The starting design is a 93-residue minibinder with two helices, and its target is a bacterial cAMP-binding protein.

Target: MNLLDLFSRSDDVQEFAPGTSIFEQGAPGNVMYVVLSGEAEVRVNGRLIDAVRPGELLGEMALIDVHQRSATAVAKTHCRLAPVDEKRFLFMVQQTPFFSLHVMRVLAERLRRMNAHLAANLHKESPVEIGTNARASQGNLAHPTDNLLAM

Starting design: SNKRRKIMVKIFIILMRILYKRQQVLQNLILIQEAEEEEHKEKHGKHKKKHGKKSVEEEEIEIKKLKKEIQQTRKELVKDRLELDRLVREFAQ

Structure prediction before any mutation:
Amino acid sequence: MNLLDLFSRSDDVQEFAPGTSIFEQGAPGNVMYVVLSGEAEVRVNGRLIDAVRPGELLGEMALIDVHQRSATAVAKTHCRLAPVDEKRFLFMVQQTPFFSLHVMRVLAERLRRMNAHLAANLHKESPVEIGTNARASQGNLAHPTDNLLAM
Amino acid sequence: SNKRRKIMVKIFIILMRILYKRQQVLQNLILIQEAEEEEHKEKHGKHKKKHGKKSVEEEEIEIKKLKKEIQQTRKELVKDRLELDRLVREFAQ
């Protein structure tokens, strides 16, 4: 079972035509989306950071930390999205254990893709490569719970 | 129990915040790499200025800002990890 299975019968579906903005970086936001069909691009400061496909998430940051969009999401193709507000999110976390597992899996895979992107760019740039880009990993070794978060 | 379930929800939320902040650090590191590549091209005259907007000085200011943001986010991650540790101990009781 995955997020598509959990949301496949949603009657609260929002549709976005290719090229339209789903949300803009810096704007207020209070829902996340599950991608039911189509593909969306995620951009930060104008840079393409990720592409999200069916079964993946958009805009989860608005539920976790701040009610402000940390990125711009644009429909690359026609998209059908299921909105999830804070109440529904918390209800599903409490009542649907597989929801939490799938959310964590999606987020961990996003981190893996971003790590791979960063590592590929290190190979293109060869100066002082070890000392310049080690800061994120150095911080992780200093805390007792770092290994719990290495996923 | 109801108490343990509430602690589990808190643990899930803090884990999501930690993952988000790790994502922010990675995003800023990618942006620093891009800015350093542009700075290198400008110093060697190999790159036509796209849109004509950034000098070497502007790239260096952006890099410094991004590094400061990474440092701040890492401090927040330390606090989040301490909170996670506290919640895990509470759950184990």

The binder's first helix makes most of the contacts. Its Phe12, Met16 and Leu19 lie along a hydrophobic stretch of the target that includes Phe89, Met104 and Leu107. Farther along, binder Leu26 and Ile30 meet target Met114 and Leu118, and binder Gln33 and Glu34 make polar contacts with target Asn121 and Arg47. All structures and outcomes here come from computation, and no affinity has been measured.

## Variant 1: positions 20, 25 and 74

With Y20V, V25M and R74F, the modelled interface improves. Tyr20 rested against target Met61, whereas the compact Val20 meets Ile64 as well. Met25 reaches target Leu148, where valine had no lasting contact, and position 74 stays peripheral. Better hydrophobic fit is a plausible cause, though the pose also shifts and no edit can be credited alone. All three carry forward.

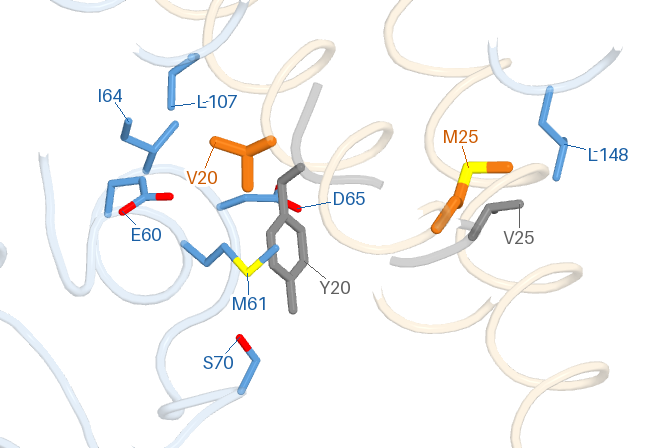
Y20V and V25M near target Met61, Ile64 and Leu148, with old side chains gray, new ones orange and target residues blue. Each close-up shows one of several predicted models, with close polar atoms joined by dashes; the discussion ignores those that don't recur across predictions.

## Variant 2: positions 15, 26 and 35

L15Y, L26Y and A35F are predicted to diminish binding. Tyr15 keeps leucine's contact with target Met104, Tyr26 adds Leu118, and Phe35 finds no steady partner. Elsewhere, hydrogen bonds from binder Arg5 to target Gln94 and binder Gln33 to target Asn121 disappear, so the rings may disturb the helix's seating.

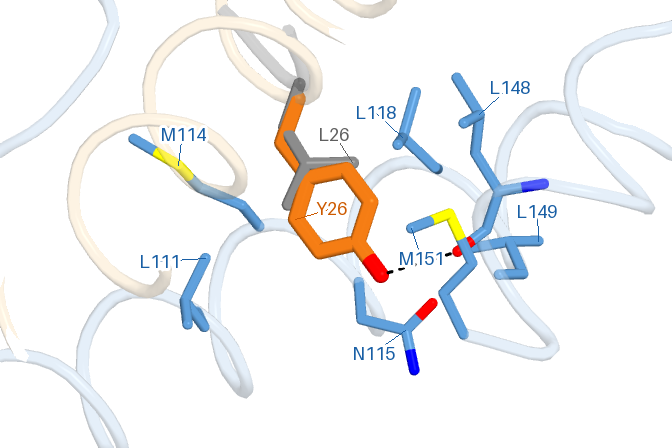
L26Y beside target Leu111, Met114 and Leu118.

## Variant 3: positions 19 and 37

The modelled interface deteriorates with L19Y and E37R. Tyr19 hydrogen-bonds to target Glu60 and Arg37 forms a salt bridge with target Glu125. However, binder positions 15, 16 and 19 all lose target Met104, and the new polar bonds may not repay that lost packing.

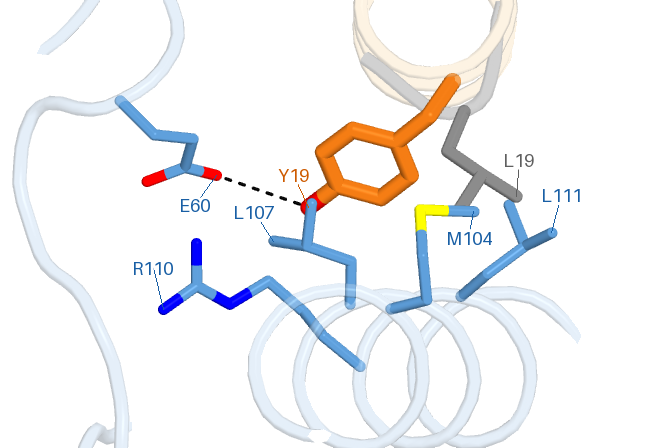
L19Y among target Glu60, Met104, Leu107 and Leu111.

## Variant 4: positions 20, 21 and 29

V20Q, K21Y and L29H are predicted to diminish binding sharply. Previously, Val20 touched target Met61 and Ile64, Lys21 paired with Asp65, and Leu29 met Leu118, Thr145 and Leu148. The variant cannot be placed reliably on the target, so contacts cannot show which change matters.

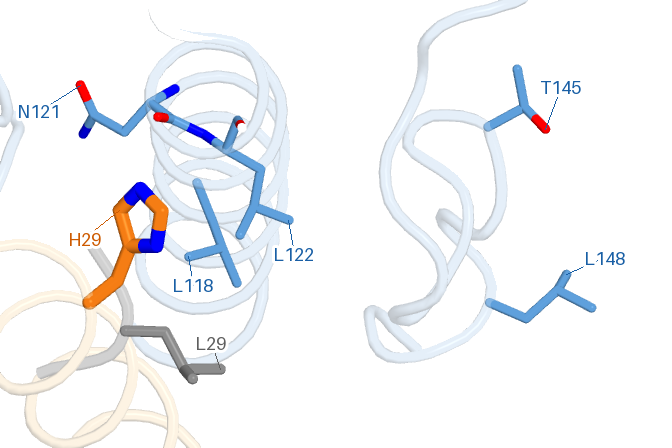
L29H with target Leu118, Thr145 and Leu148.

## Variant 5: positions 16, 37 and 74

Combining M16L, E37A and F74W makes the modelled interface deteriorate. Leu16 keeps most of methionine's partners but loses target Ser100, while the other two positions give up only glancing contacts. The pose shifts and binder Arg17 stops resting on target Ile64, though the responsible edit is unclear.

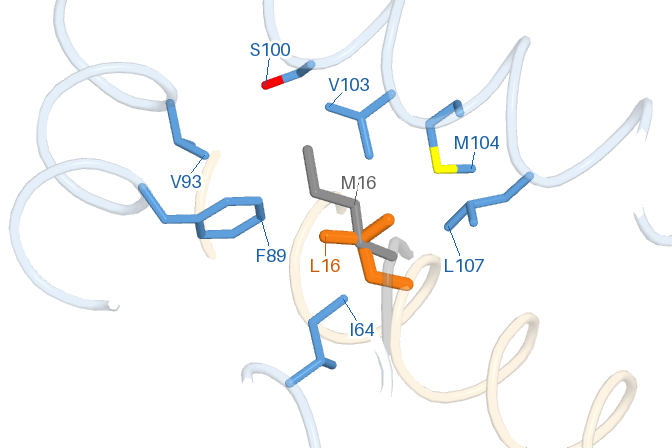
M16L amid target Ile64, Phe89, Ser100 and Met104.

## Variant 6: positions 19 and 33

Predicted binding diminishes with L19F and Q33H. Phe19 adds target Ala108, but binder Met16 loses Ser100 and Met104, as it did alongside Tyr19, hinting that a ring crowds this site. His33 also lacks glutamine's hydrogen bonds to target Asn121 and the Leu118 backbone.

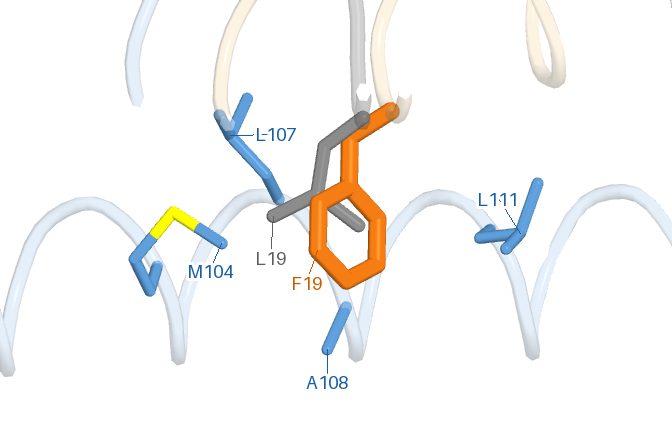
L19F near target Met104, Leu107, Ala108 and Leu111.

## Variant 7: positions 5 and 31

With R5S and L31N, the modelled interface deteriorates badly, and no dependable pose emerges. Arg5 had hydrogen-bonded to the backbone of target Gln94, and Leu31 had nestled against Val44, Arg47 and Ile49. Serine may be too short for the first role, and asparagine too polar for the second.

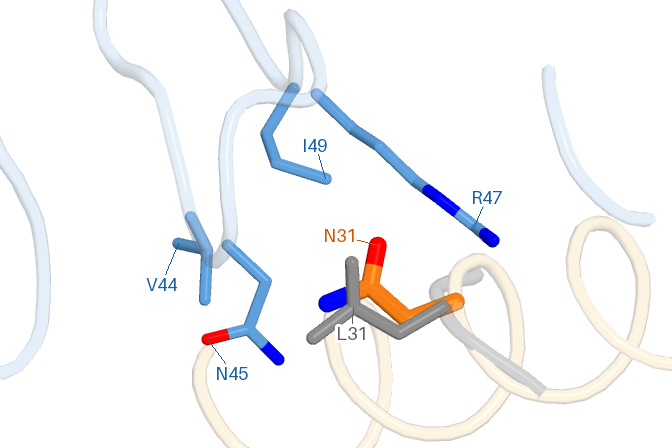
L31N, overlaid on the earlier design's pose, near target Val44, Arg47 and Ile49.

## Variant 8: positions 29 and 34

L29K and E34A are predicted to boost binding. Lys29 stays against target Leu118, as its long carbon chain allows, but loses Thr145 and Leu148. Ala34 still touches target Arg47, without glutamate's salt bridge. Binder Leu26 gains target Asn115, yet the contacts do not readily explain the improvement. Both edits join the best design so far.

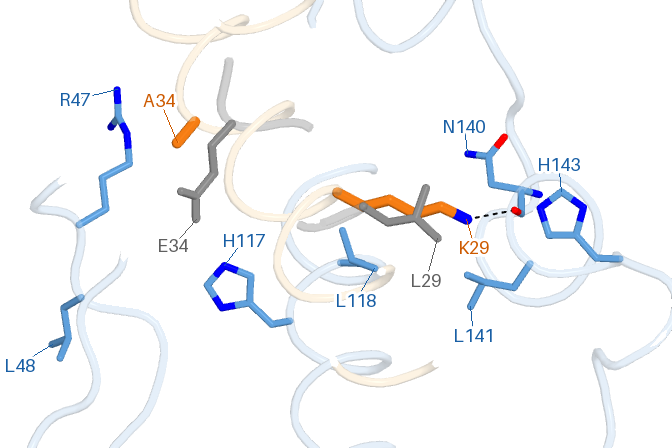
L29K and E34A near target Leu118 and Arg47.

## Variant 9: positions 17, 23 and 37

The modelled interface improves with R17K, Q23L and E37A. Gln23 hydrogen-bonded to target Glu60; Leu23 gives up that bond and its Met114 contact, but gains Leu107 and Leu111 while keeping Met61 and Arg110. Leucine plausibly suits this largely nonpolar hollow, although it is not tested alone. Lys17 loses arginine's hydrogen bond to the target Ile64 backbone, and position 37 remains out of contact. All three edits are kept.

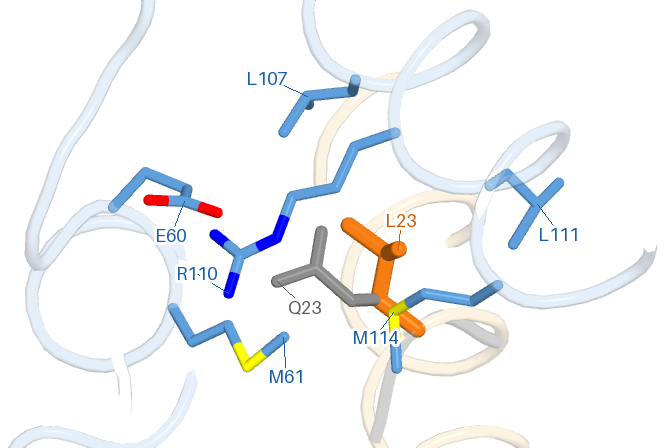
Q23L among target Glu60, Met61, Leu107, Arg110 and Leu111.

## Variant 10: positions 26 and 69

L26Q and E69K leave predicted binding essentially unchanged. Gln26 retains target Leu111 and Met114, adds Leu118 and hydrogen-bonds to Asn115, so this site seems to accept a polar tip. Position 69 stays clear of the target. Neither edit is kept.

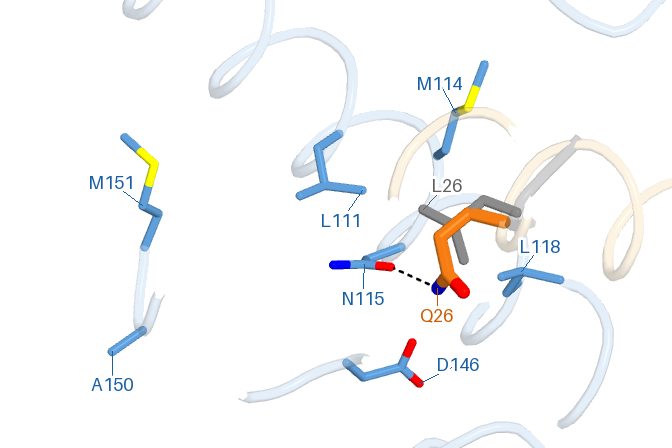
L26Q beside target Leu111, Met114, Asn115 and Leu118.

## Variant 11: positions 16, 47 and 69

The modelled interface holds steady with M16I, H47D and E69K. Ile16 loses target Ile64 but keeps methionine's other partners, and binder positions 47 and 69 have no steady contact. Binder Lys21 trades its salt bridge with target Asp65 for contact with Ile64, at no evident net cost. The best design so far stands.

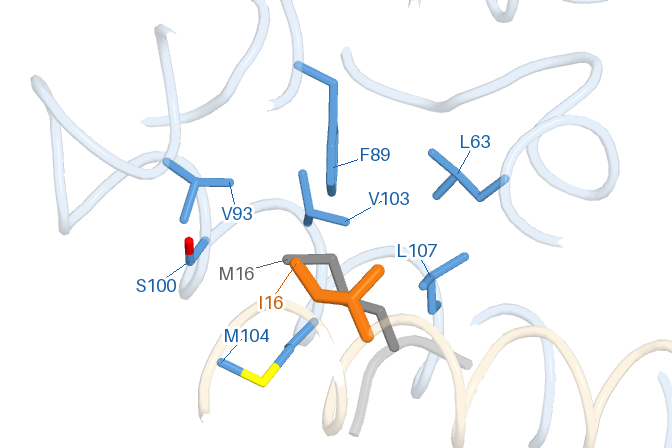
M16I near target Phe89, Ser100, Val103 and Met104.

## Variant 12: positions 20, 21 and 27

V20Y, K21F and Q27E are predicted to diminish binding greatly. Tyr20 loses target Ile64, and Phe21 only grazes Asp65, whose charge it cannot complement. Glu27 swaps a hydrogen bond to the target Ser70 backbone for a salt bridge with Arg110. Binder Met16 again loses target Ser100 and Met104, perhaps because the rings push the helix aside.

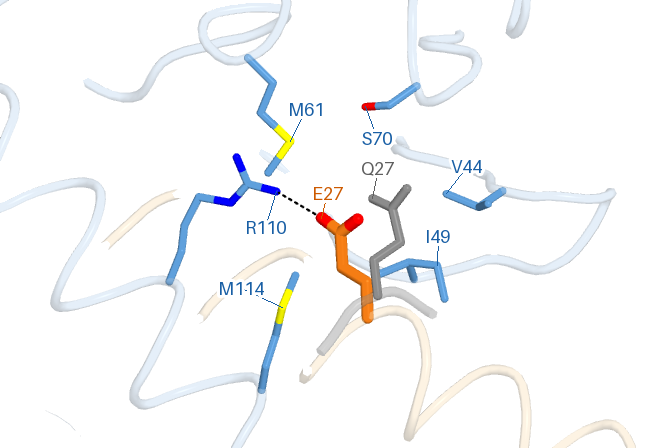
Q27E near target Val44, Ser70, Arg110 and Met114.

## Variant 13: positions 22, 26 and 59

R22K, L26I and E59R make little difference to the modelled interface. Lys22 keeps target Leu111 but loses Met151, Ile26 keeps Met114 and Asn115 but loses Leu111, and Arg59 lacks glutamate's faint contact with target Arg47. These modest losses appear tolerable, but nothing carries forward.

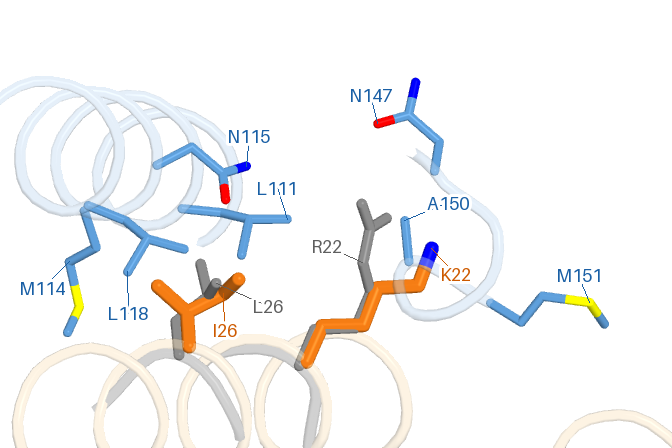
L26I and R22K near target Leu111, Met114, Asn115 and Met151.

## Variant 14: positions 9, 27 and 55

Predicted binding stays about level with V9T, Q27E and S55R. Thr9, shaped like valine, keeps target Val93 and Gln94, while position 55 remains uninvolved. Glu27 again pairs with target Arg110, and its tolerance here points to the aromatic edits as the likelier problem in variant 12. The edits are set aside.

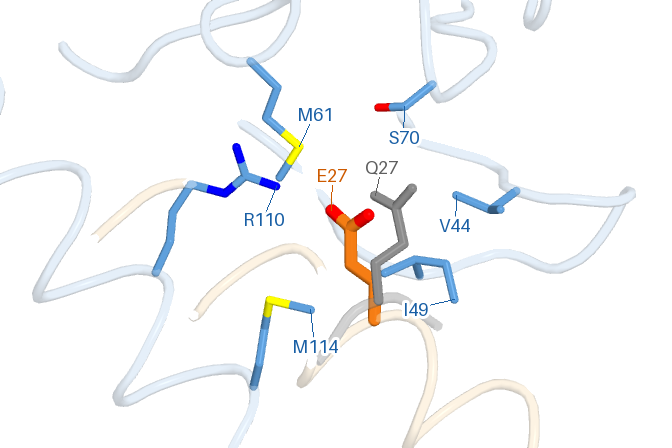
Q27E among target Ile49, Met61, Arg110 and Met114.

## Variant 15: positions 5, 15 and 19

R5V, L15F and L19F make the modelled interface deteriorate severely. Val5 cannot supply arginine's hydrogen bond to target Gln94. Phe15 adds target Met151, but Phe19 moves off Met104 toward Ala108 and Leu111, and the pose shifts. Both the lost bond and the added bulk may contribute.

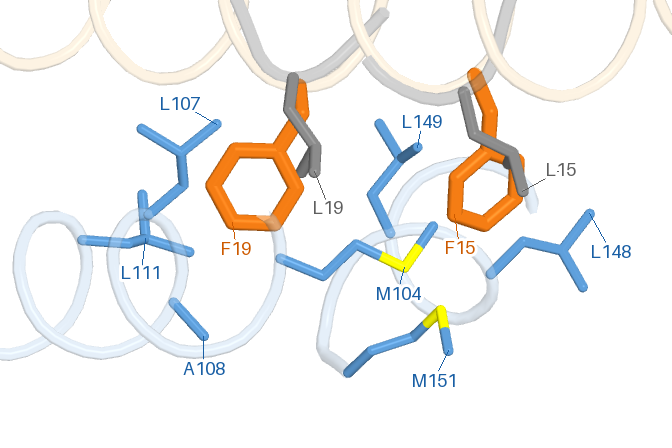
L19F and L15F near target Met104, Ala108, Leu111 and Met151.

## Variant 16: positions 16, 55 and 73

With M16I, S55R and T73N, predicted binding hardly changes. The pose shifts, but as in variant 11, Ile16 loses target Ile64 and binder Lys21 gains it while leaving Asp65. Positions 55 and 73 have no steady partners. Isoleucine again seems an adequate substitute, though the variant is not kept.

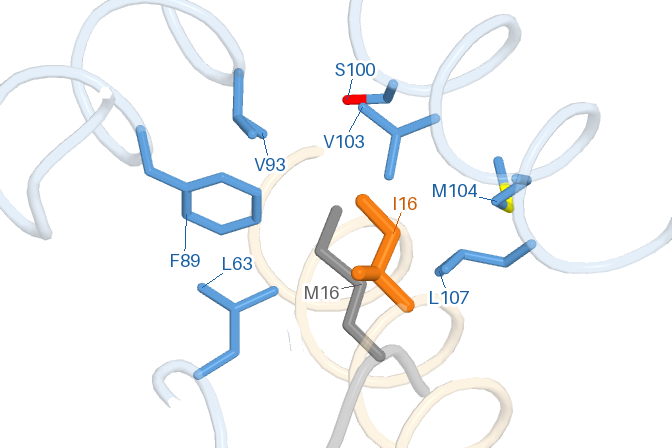
M16I amid target Phe89, Ser100, Val103 and Met104.

## Variant 17: positions 20, 33 and 34

The modelled interface deteriorates with V20A, Q33H and A34S. Ala20 only brushes target Met61 and Ile64, probably being too small to replace valine. His33 gains target Leu122 but again loses glutamine's hydrogen bonds, while Ser34 stays against Arg47.

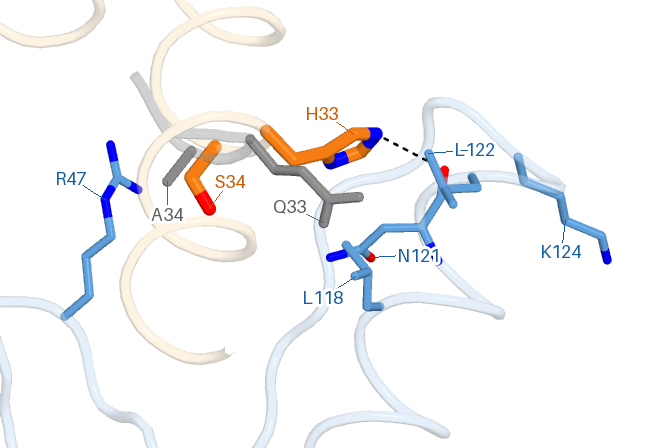
Q33H and A34S near target Arg47, Leu118, Asn121 and Leu122.

## What the predictions favor

The best design overall is variant 9, carrying R17K, Y20V, Q23L, V25M, L29K, E34A, E37A and R74F. Its modelled interface is confidently placed and far better than the starting one.

Final design: SNKRRKIMVKIFIILMKILVKRLQMLQNKILIQAAEAEEHKEKHGKHKKKHGKKSVEEEEIEIKKLKKEIQQTFKELVKDRLELDRLVREFAQ

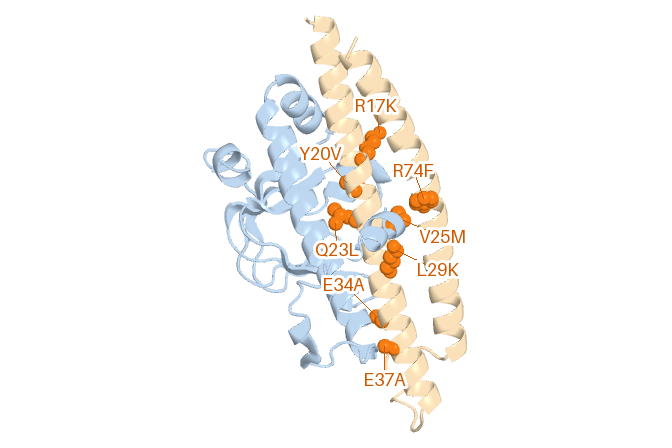
The final complex, with the target pale blue, the binder pale orange and side chains that differ from the start as orange spheres.

Because edits came in groups, preferences at single positions are inferences. The predictions favor a helix with well-fitted aliphatic side chains: methionine or isoleucine at binder position 16 and leucine at 15 and 19 around target Met104, valine at 20 against Met61 and Ile64, and leucine at 23 against Leu107 and Leu111. Binder Phe12 and Leu31 extend this nonpolar surface, and position 26 accepts leucine, isoleucine or glutamine.

Among polar contacts, the predictions favor keeping binder Arg5 for the target Gln94 backbone and binder Gln33 for target Asn121 and the Leu118 backbone. Salt bridges to target Arg47 and Asp65 appear dispensable, and new ones bring no evident gain. Above all, the predictions favor avoiding aromatic rings at binder positions 15, 19, 20 and 21, since every variant introducing one there fares worse.